The target is a nuclear transport factor 2 family protein from the Terrabacteria group.

Target sequence: MSLLADHVRRFNEGVRTGDFSTMAAAFTEDAEMHFEGVPAGPFLGRDAIEAAYREQPPDDEVEIIGSEERDGVVIARYAWRRDNGRKAGEMRLYPRNRHIRKLVVTFE

Starting nanobody, numbered sequentially along the chain: QVQLQESGGGLVQAGGSLRLSCAASGRTGSIRAAGWFRQAPGKEREFVAAILIHMIITNYADSVKGRFTISRDNAKNTVYLQMNSLKPEDTAVYYCAASKFPFKLGDADYWGQGTQVTVSS

Folding the sequences together gives this model.
Amino acid sequence: MSLLADHVRRFNEGVRTGDFSTMAAAFTEDAEMHFEGVPAGPFLGRDAIEAAYREQPPDDEVEIIGSEERDGVVIARYAWRRDNGRKAGEMRLYPRNRHIRKLVVTFE
Amino acid sequence: QVQLQESGGGLVQAGGSLRLSCAASGRTGSIRAAGWFRQAPGKEREFVAAILIHMIITNYADSVKGRFTISRDNAKNTVYLQMNSLKPEDTAVYYCAASKFPFKLGDADYWGQGTQVTVSS
Repeated sequence: MSLLADHVRRFNEGVRTGDFSTMAAAFTEDAEMHFEGVPAGPFLGRDAIEAAYREQPPDDEVEIIGSEERDGVVIARYAWRRDNGRKAGEMRLYPRNRHIRKLVVTFE
Repeated sequence: QVQLQESGGGLVQAGGSLRLSCAASGRTGSIRAAGWFRQAPGKEREFVAAILIHMIITNYADSVKGRFTISRDNAKNTVYLQMNSLKPEDTAVYYCAASKFPFKLGDADYWGQGTQVTVSS
């Protein structure tokens, strides 16, 4: 199962349960999460990433509507599940080994 | 195609609190951001607070940080503005706004009719 698919599954589990610790554990200790197009973040470090989602959890799950890999970076287009496939933005996932070193999320 | 209705305004003493509500109806599934603006007599409408739909990301005008809190009820298509430690300079008509795009509220797609907040000394 790909690193992208695992991330989405863990994100969606966090939305359902309120517990994002499993999602955060897939990031490297020094990982970065960046939000583009909104005045939030960056969140630096695994603990900061988990805290951001715990304190302000998303209200819907996501699905991937398309993805590609370019130069070792996974680029995925995502939609909120209740939005009937309307593109919400992109995720750009920078792996390091079997963990996420950096994640960039856009909002459109 | 989306209608916004504010409620919760009124007259309050300085130091007091009010909670504004903005209920959305119609084709609300297209909304990505919502927020509050206010306009005092003789002044331009100014930004107060915004919240991104789905991802809880909030932004506030400097003049209200620490006193006002925007929130959303996931089940009811309703956005709230909790206003604490109110000051006479908070007196204004408060407008709910909603946009099809994240944080494009300055030129929002939908506006409410406004609710008056009056803060007396």

All structures and binding outcomes here are a model's predictions, not measurements.

## Variant 1: H54Y/K100R

In the nanobody's CDR2, His54 hydrogen-bonds to target Asp59 and Asp83 and rests against Trp80. In CDR3, Lys100 makes a backbone hydrogen bond to target Arg86. With both swapped, predicted affinity falls sharply. The model finds no reliable binding arrangement, so contacts cannot explain the loss, and the starting nanobody remains the parent sequence.

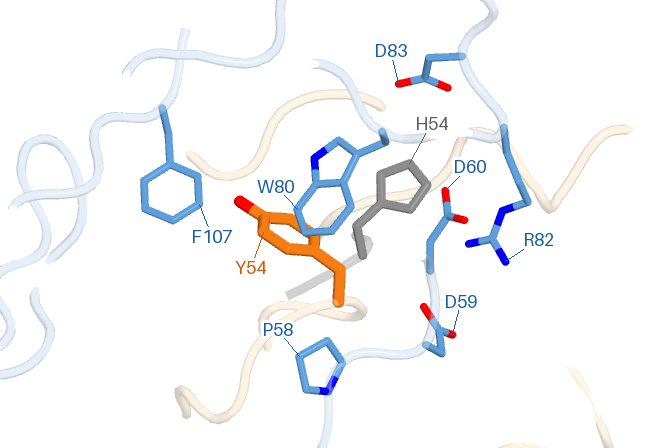
H54Y, with the old side chain in gray, the new one in orange, and target residues including Asp59, Trp80 and Asp83 in blue. Each close-up shows one of several predicted models, with close polar atoms joined by dashes; the text counts only contacts that most of the models share.

## Variant 2: H54R/P102V

His54 now becomes arginine, while CDR3's Pro102, which lies against target Phe107 and Glu108, becomes valine. The pair is expected to enhance affinity and is carried forward.

Arg54 keeps the backbone bond to target Asp59 and the Trp80 contact, and forms a salt bridge with Asp83. Val102 touches the same residues as proline did. Charge pairing plausibly helps despite the nearby target Arg82, though neither swap is tested alone.

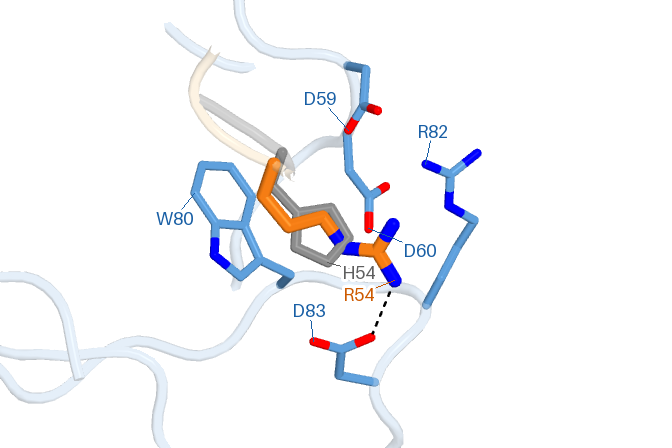
H54R beside target Asp59, Asp60, Trp80, Arg82 and Asp83.

## Variant 3: K100S

Binder Lys100, bonded through its backbone to target Arg86, shrinks to serine. Predicted affinity is essentially unchanged, and the parent sequence stays. Serine makes the same bond, suggesting that the lysine side chain contributes little.

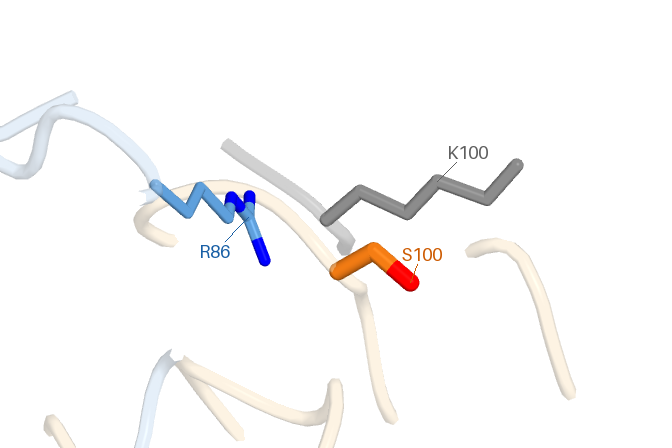
K100S beside target Arg86.

## Variant 4: I56G/F103L

CDR2's Ile56 only grazes target Gln56 and Pro57, and CDR3's Phe103 only brushes target Glu108. The variant outperforms in silico and becomes the parent sequence.

Leu103 settles against target Gly37, while Gly56 makes little contact. Binder Ile51, Met55 and Ile57 gain contacts with target Gln56, Phe11 and Phe43, respectively, although binder Arg32 loses its salt bridge to target Asp83. Glycine may let CDR2 seat differently, but its effect cannot be separated from the leucine's.

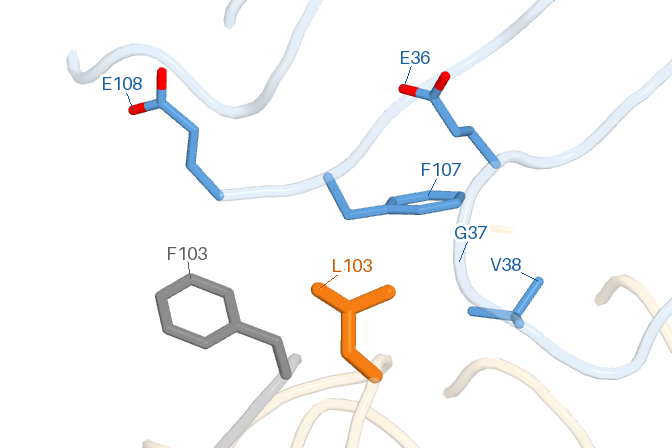
F103L near target Gly37, Val38, Phe107 and Glu108.

## Variant 5: R32H/R54S

In the parent sequence, CDR1's Arg32 hydrogen-bonds to the backbone of target Glu108, and Arg54 now forms salt bridges with target Asp59, Asp60 and Asp83. Replacing both is computed to be strongly unfavorable.

His32 hydrogen-bonds to target Arg82 and Asp83, and Ser54 to target Asp59 and Arg82. These bonds probably cannot make up for the lost charge pairing.

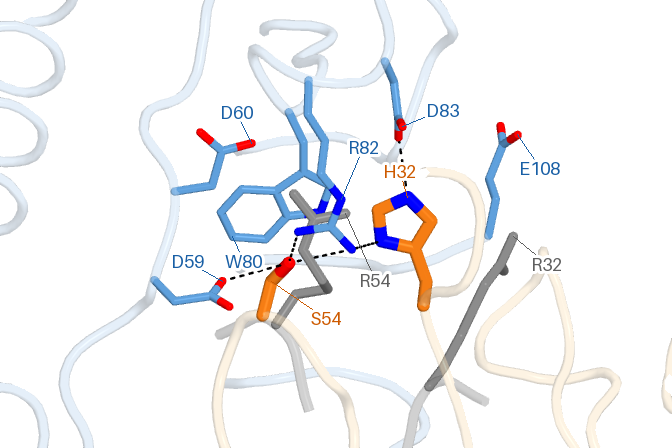
R32H/R54S with target Asp59, Asp60, Trp80, Arg82, Asp83 and Glu108.

## Variant 6: R32Y/N59G

Binder Arg32, bonded to target Glu108, becomes tyrosine. CDR2's Asn59, which hydrogen-bonds to the backbone of target Pro39 and touches Ala40, becomes glycine. Predicted affinity rises, and both swaps are kept.

Tyr32 bonds to the backbone of target Gly37 and leans on Phe107. Gly59 hardly reaches the target, but binder Phe47 and Ala50 now meet target Pro39, and binder Leu52 meets target Phe35. Removing the asparagine side chain may allow a closer hydrophobic fit, though either swap could account for the gain.

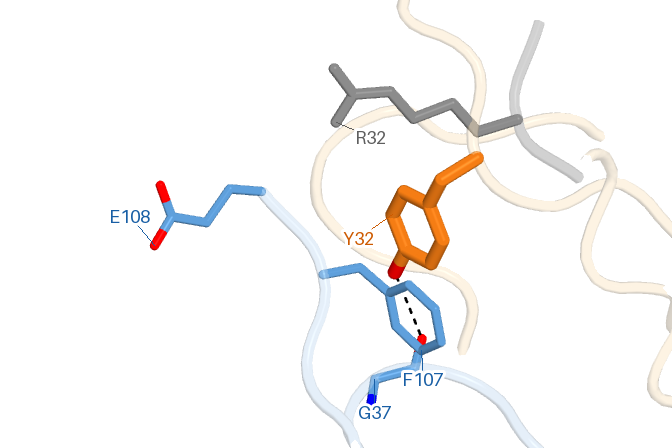
R32Y with target Gly37, Phe107 and Glu108.

## Variant 7: G56E

Binder Gly56 makes only glancing contact with target Ala52 and Gln56. Glutamate here is expected to reduce affinity greatly, and the model cannot place the nanobody with confidence. The loop may need glycine's flexibility, or a negative charge may be unwelcome near the target's aspartates. A position with little contact can still be sensitive.

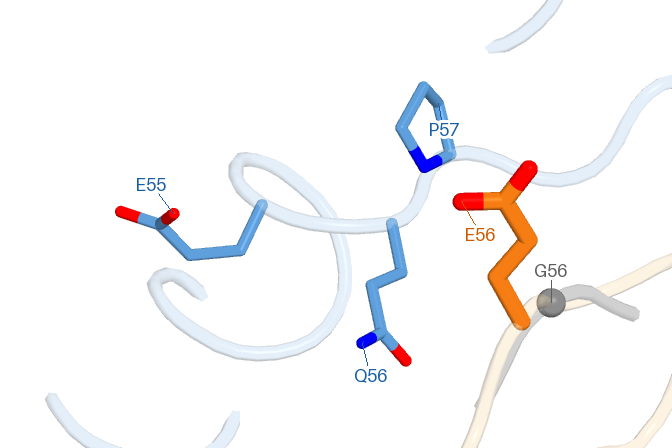
G56E near target Glu55, Gln56 and Pro57.

## Variant 8: M55A/T58P

CDR2's Met55 nestles among target Phe11, Phe35, Tyr53, Tyr78 and Trp80, while binder Thr58 skims target Ala40, Phe43 and Gln56. The variant underperforms in silico by a wide margin.

Ala55 reaches only target Trp80 and Phe107, and Pro58 remains peripheral. An underfilled aromatic pocket is a likely cause, though proline may also distort the backbone.

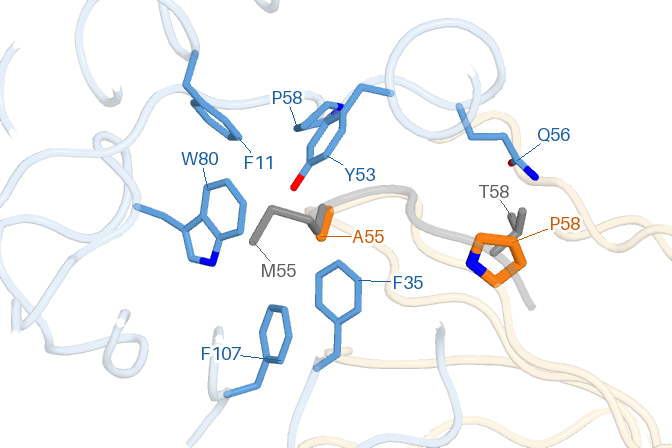
M55A/T58P with target residues including Phe11, Phe35, Tyr53, Gln56 and Trp80.

## Variant 9: M55L/L103S

The pocket-filling Met55 becomes leucine. Binder Leu103, which shares a backbone hydrogen bond with target Gly37 and touches Pro39, becomes serine. The pair is computed to be neutral and is not adopted.

Leu55 contacts target Phe11, Phe35, Pro58, Trp80 and Phe107, whereas Ser103 has no lasting partner. Unless opposing effects cancel, the pocket accepts another large hydrophobic residue and Leu103 matters little.

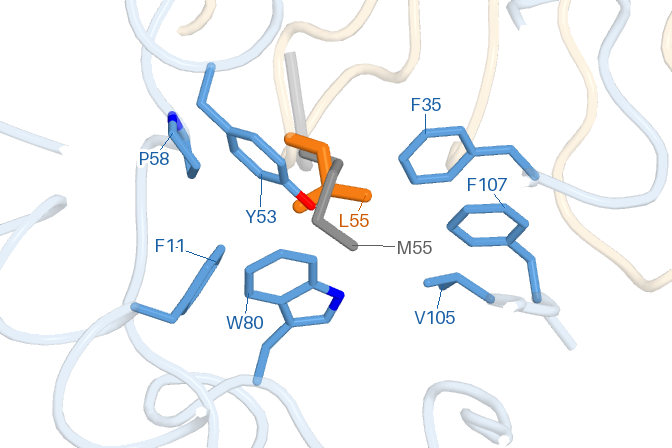
M55L among target residues including Phe11, Phe35, Trp80 and Phe107.

## Variant 10: Y32H

Binder Tyr32 bonds to the backbone of target Gly37 and lies against Phe107. Histidine alone is computed to be favorable, giving a new parent sequence.

His32 keeps the Phe107 contact without the hydrogen bond, and binder Phe101 now reaches target Phe107 and Glu108. The smaller ring may leave room for CDR3 to approach.

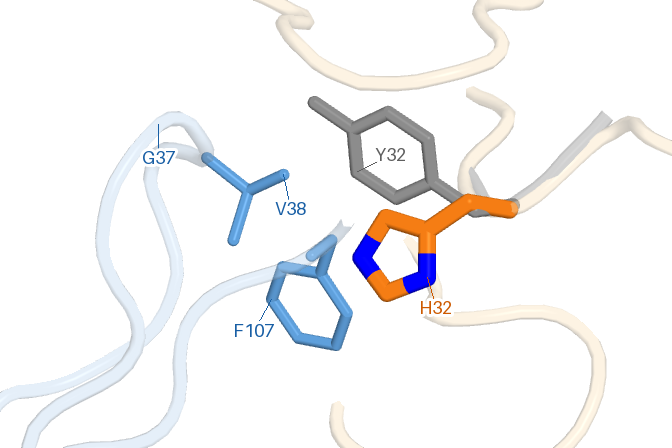
Y32H beside target Gly37, Val38 and Phe107.

## Variant 11: H32F

Binder His32, resting on target Phe107, becomes phenylalanine. Predicted affinity falls.

Phe32 adds a contact with target Val38, but among other shifts, binder Ala50, Leu52 and Met55 lose touch with target Pro39, Phe35 and Tyr78, respectively. As with tyrosine, the larger ring seems to suit the surrounding loops less well.

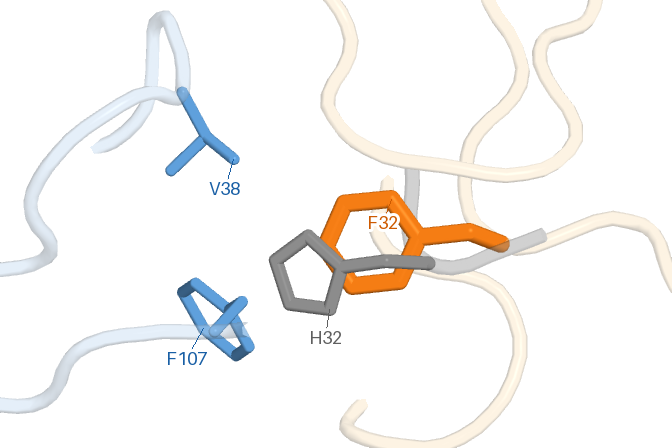
H32F beside target Val38 and Phe107.

## Variant 12: R54N/L103E

Binder Arg54 pairs with the target's aspartates, and binder Leu103 bonds to the backbone of target Gly37. Swapping both is expected to reduce affinity substantially.

Asn54 keeps the backbone bond to target Asp59 and hydrogen-bonds to Arg82, but forms no salt bridges. Glu103 makes only faint contact. Losing a positive charge and adding a negative one probably suits this acidic surface poorly.

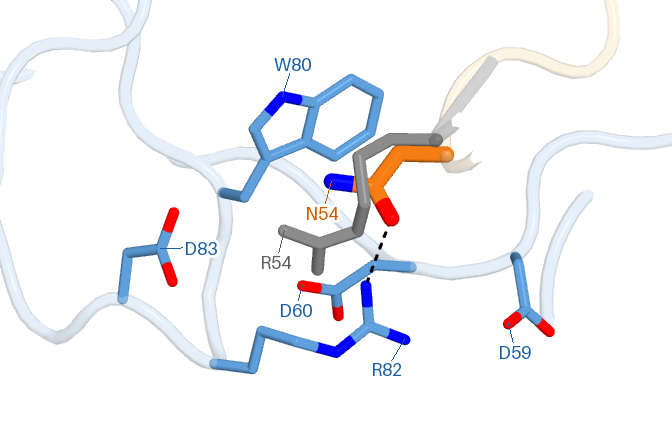
R54N with target Asp59, Asp60, Trp80, Arg82 and Asp83.

## Variant 13: R54N/T58A

The same swap of the salt-bridging Arg54 is paired with alanine at binder Thr58, which lightly touches target residues including Ala40, Phe43 and Gln56. Predicted affinity falls steeply.

Ala58 is as marginal as threonine was, while Asn54 again lacks the salt bridges. This points toward the arginine's loss as the main cost, without proving it.

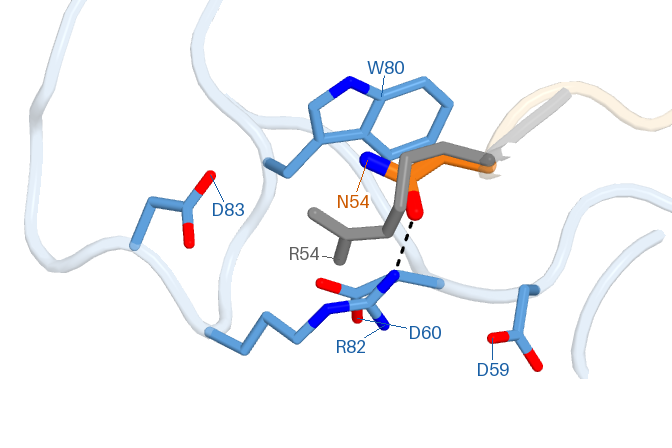
R54N facing target Asp59, Asp60 and Asp83, alongside Trp80 and Arg82.

## Variant 14: L52I/I57T

In CDR2, Leu52 contacts target Phe35, Val38 and Phe107, and Ile57 contacts target Phe35, Phe43, Ala52 and Tyr53. The variant underperforms in silico.

Ile52 keeps leucine's partners and adds target Ala40, while Thr57 loses target Ala52. Placing a smaller, polar side chain among aromatic rings may be the cost, although the altered branching at binder position 52 could contribute.

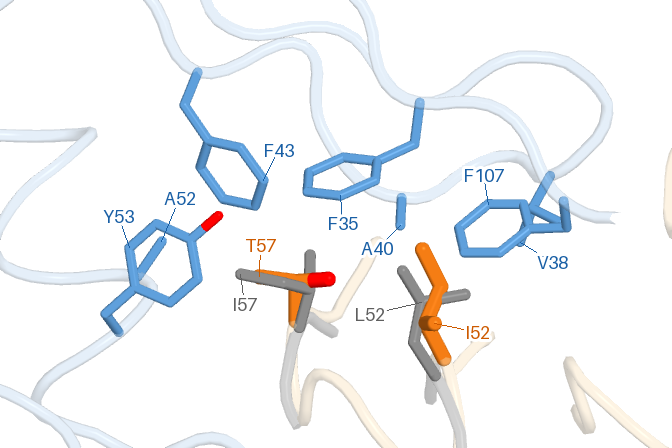
L52I/I57T with target Phe35, Val38, Ala40, Phe43, Ala52, Tyr53 and Phe107.

## Variant 15: H32R/R54N

Binder His32, against target Phe107, reverts to arginine, and Arg54, among the target's aspartates, becomes asparagine. The combination is computed to be highly unfavorable.

Arg32 forms a salt bridge with target Asp83 but sits near the like-charged Arg86. Asn54 makes no salt bridges, and binder Leu52 loses target Phe35 and Val38. An arginine in CDR1 apparently cannot stand in for Arg54.

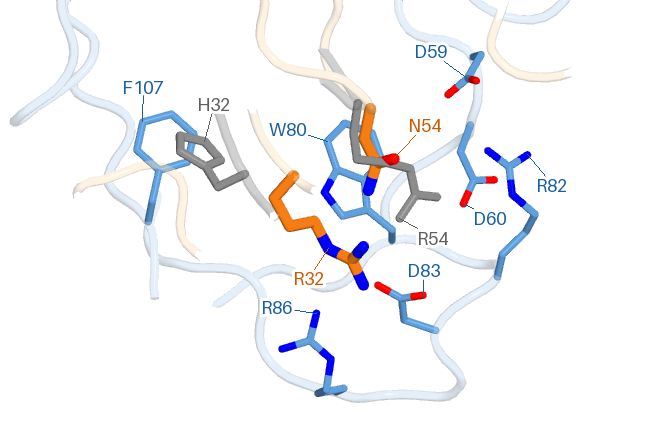
H32R/R54N with target residues including Asp59, Asp60, Asp83, Arg86 and Phe107.

## Variant 16: R54Y/G56L

Tyrosine replaces the salt-bridging Arg54, and leucine replaces binder Gly56, which grazes target Ala52 and Gln56. Predicted affinity falls far below that of the parent sequence. No dependable complex emerges, so lost charge and added bulk are only possible explanations.

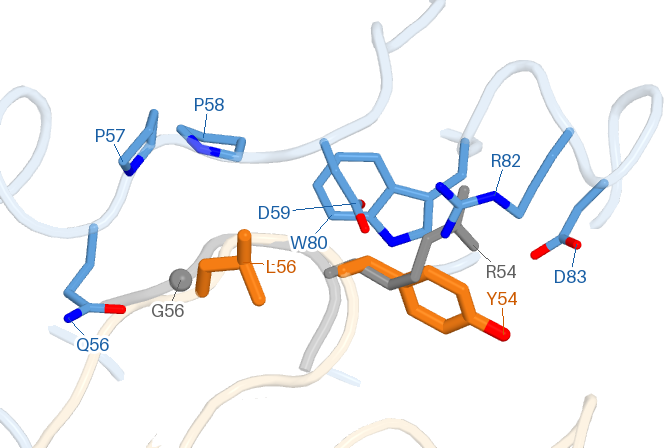
R54Y/G56L near target residues including Gln56, Asp59, Trp80 and Asp83.

## What the predictions favor

The best design is variant 10, which carries R32H/H54R/I56G/N59G/P102V/F103L and far outperforms the starting nanobody in silico.

Final sequence: QVQLQESGGGLVQAGGSLRLSCAASGRTGSIHAAGWFRQAPGKEREFVAAILIRMGITGYADSVKGRFTISRDNAKNTVYLQMNSLKPEDTAVYYCAASKFVLKLGDADYWGQGTQVTVSS

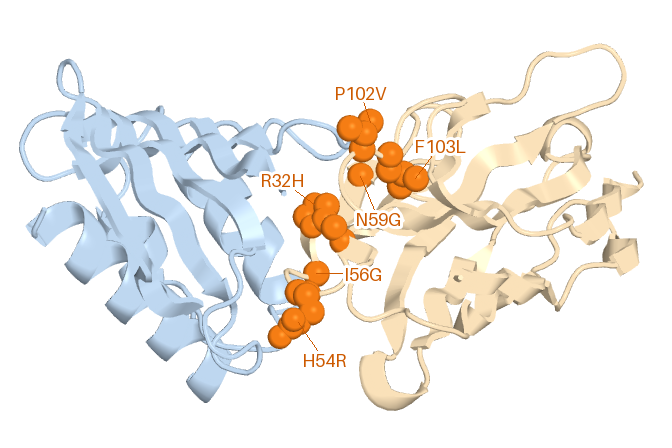
The final complex, with the target in pale blue, the nanobody in pale orange, and side chains that differ from the start as orange spheres.

CDR2 carries most of the modelled interface. The predictions favor arginine at binder position 54, facing target Asp59, Asp60 and Asp83. Every variant that removes it fares much worse, though each includes a second swap. They also favor a large hydrophobic residue, methionine or leucine, at binder position 55 in the aromatic pocket, with Leu52 and Ile57 covering the surface around target Phe35.

At binder position 32, histidine is preferred over tyrosine or phenylalanine against target Phe107. Glycines at binder positions 56 and 59 accompany predicted gains, as do Val102 and Leu103, but all arrive in paired swaps. Positions 100 and 103 appear to tolerate serine.

The changes to avoid, according to the model, are removing the charge at binder position 54 and placing glutamate at 56, and probably also shrinking 55 to alanine or making 57 polar.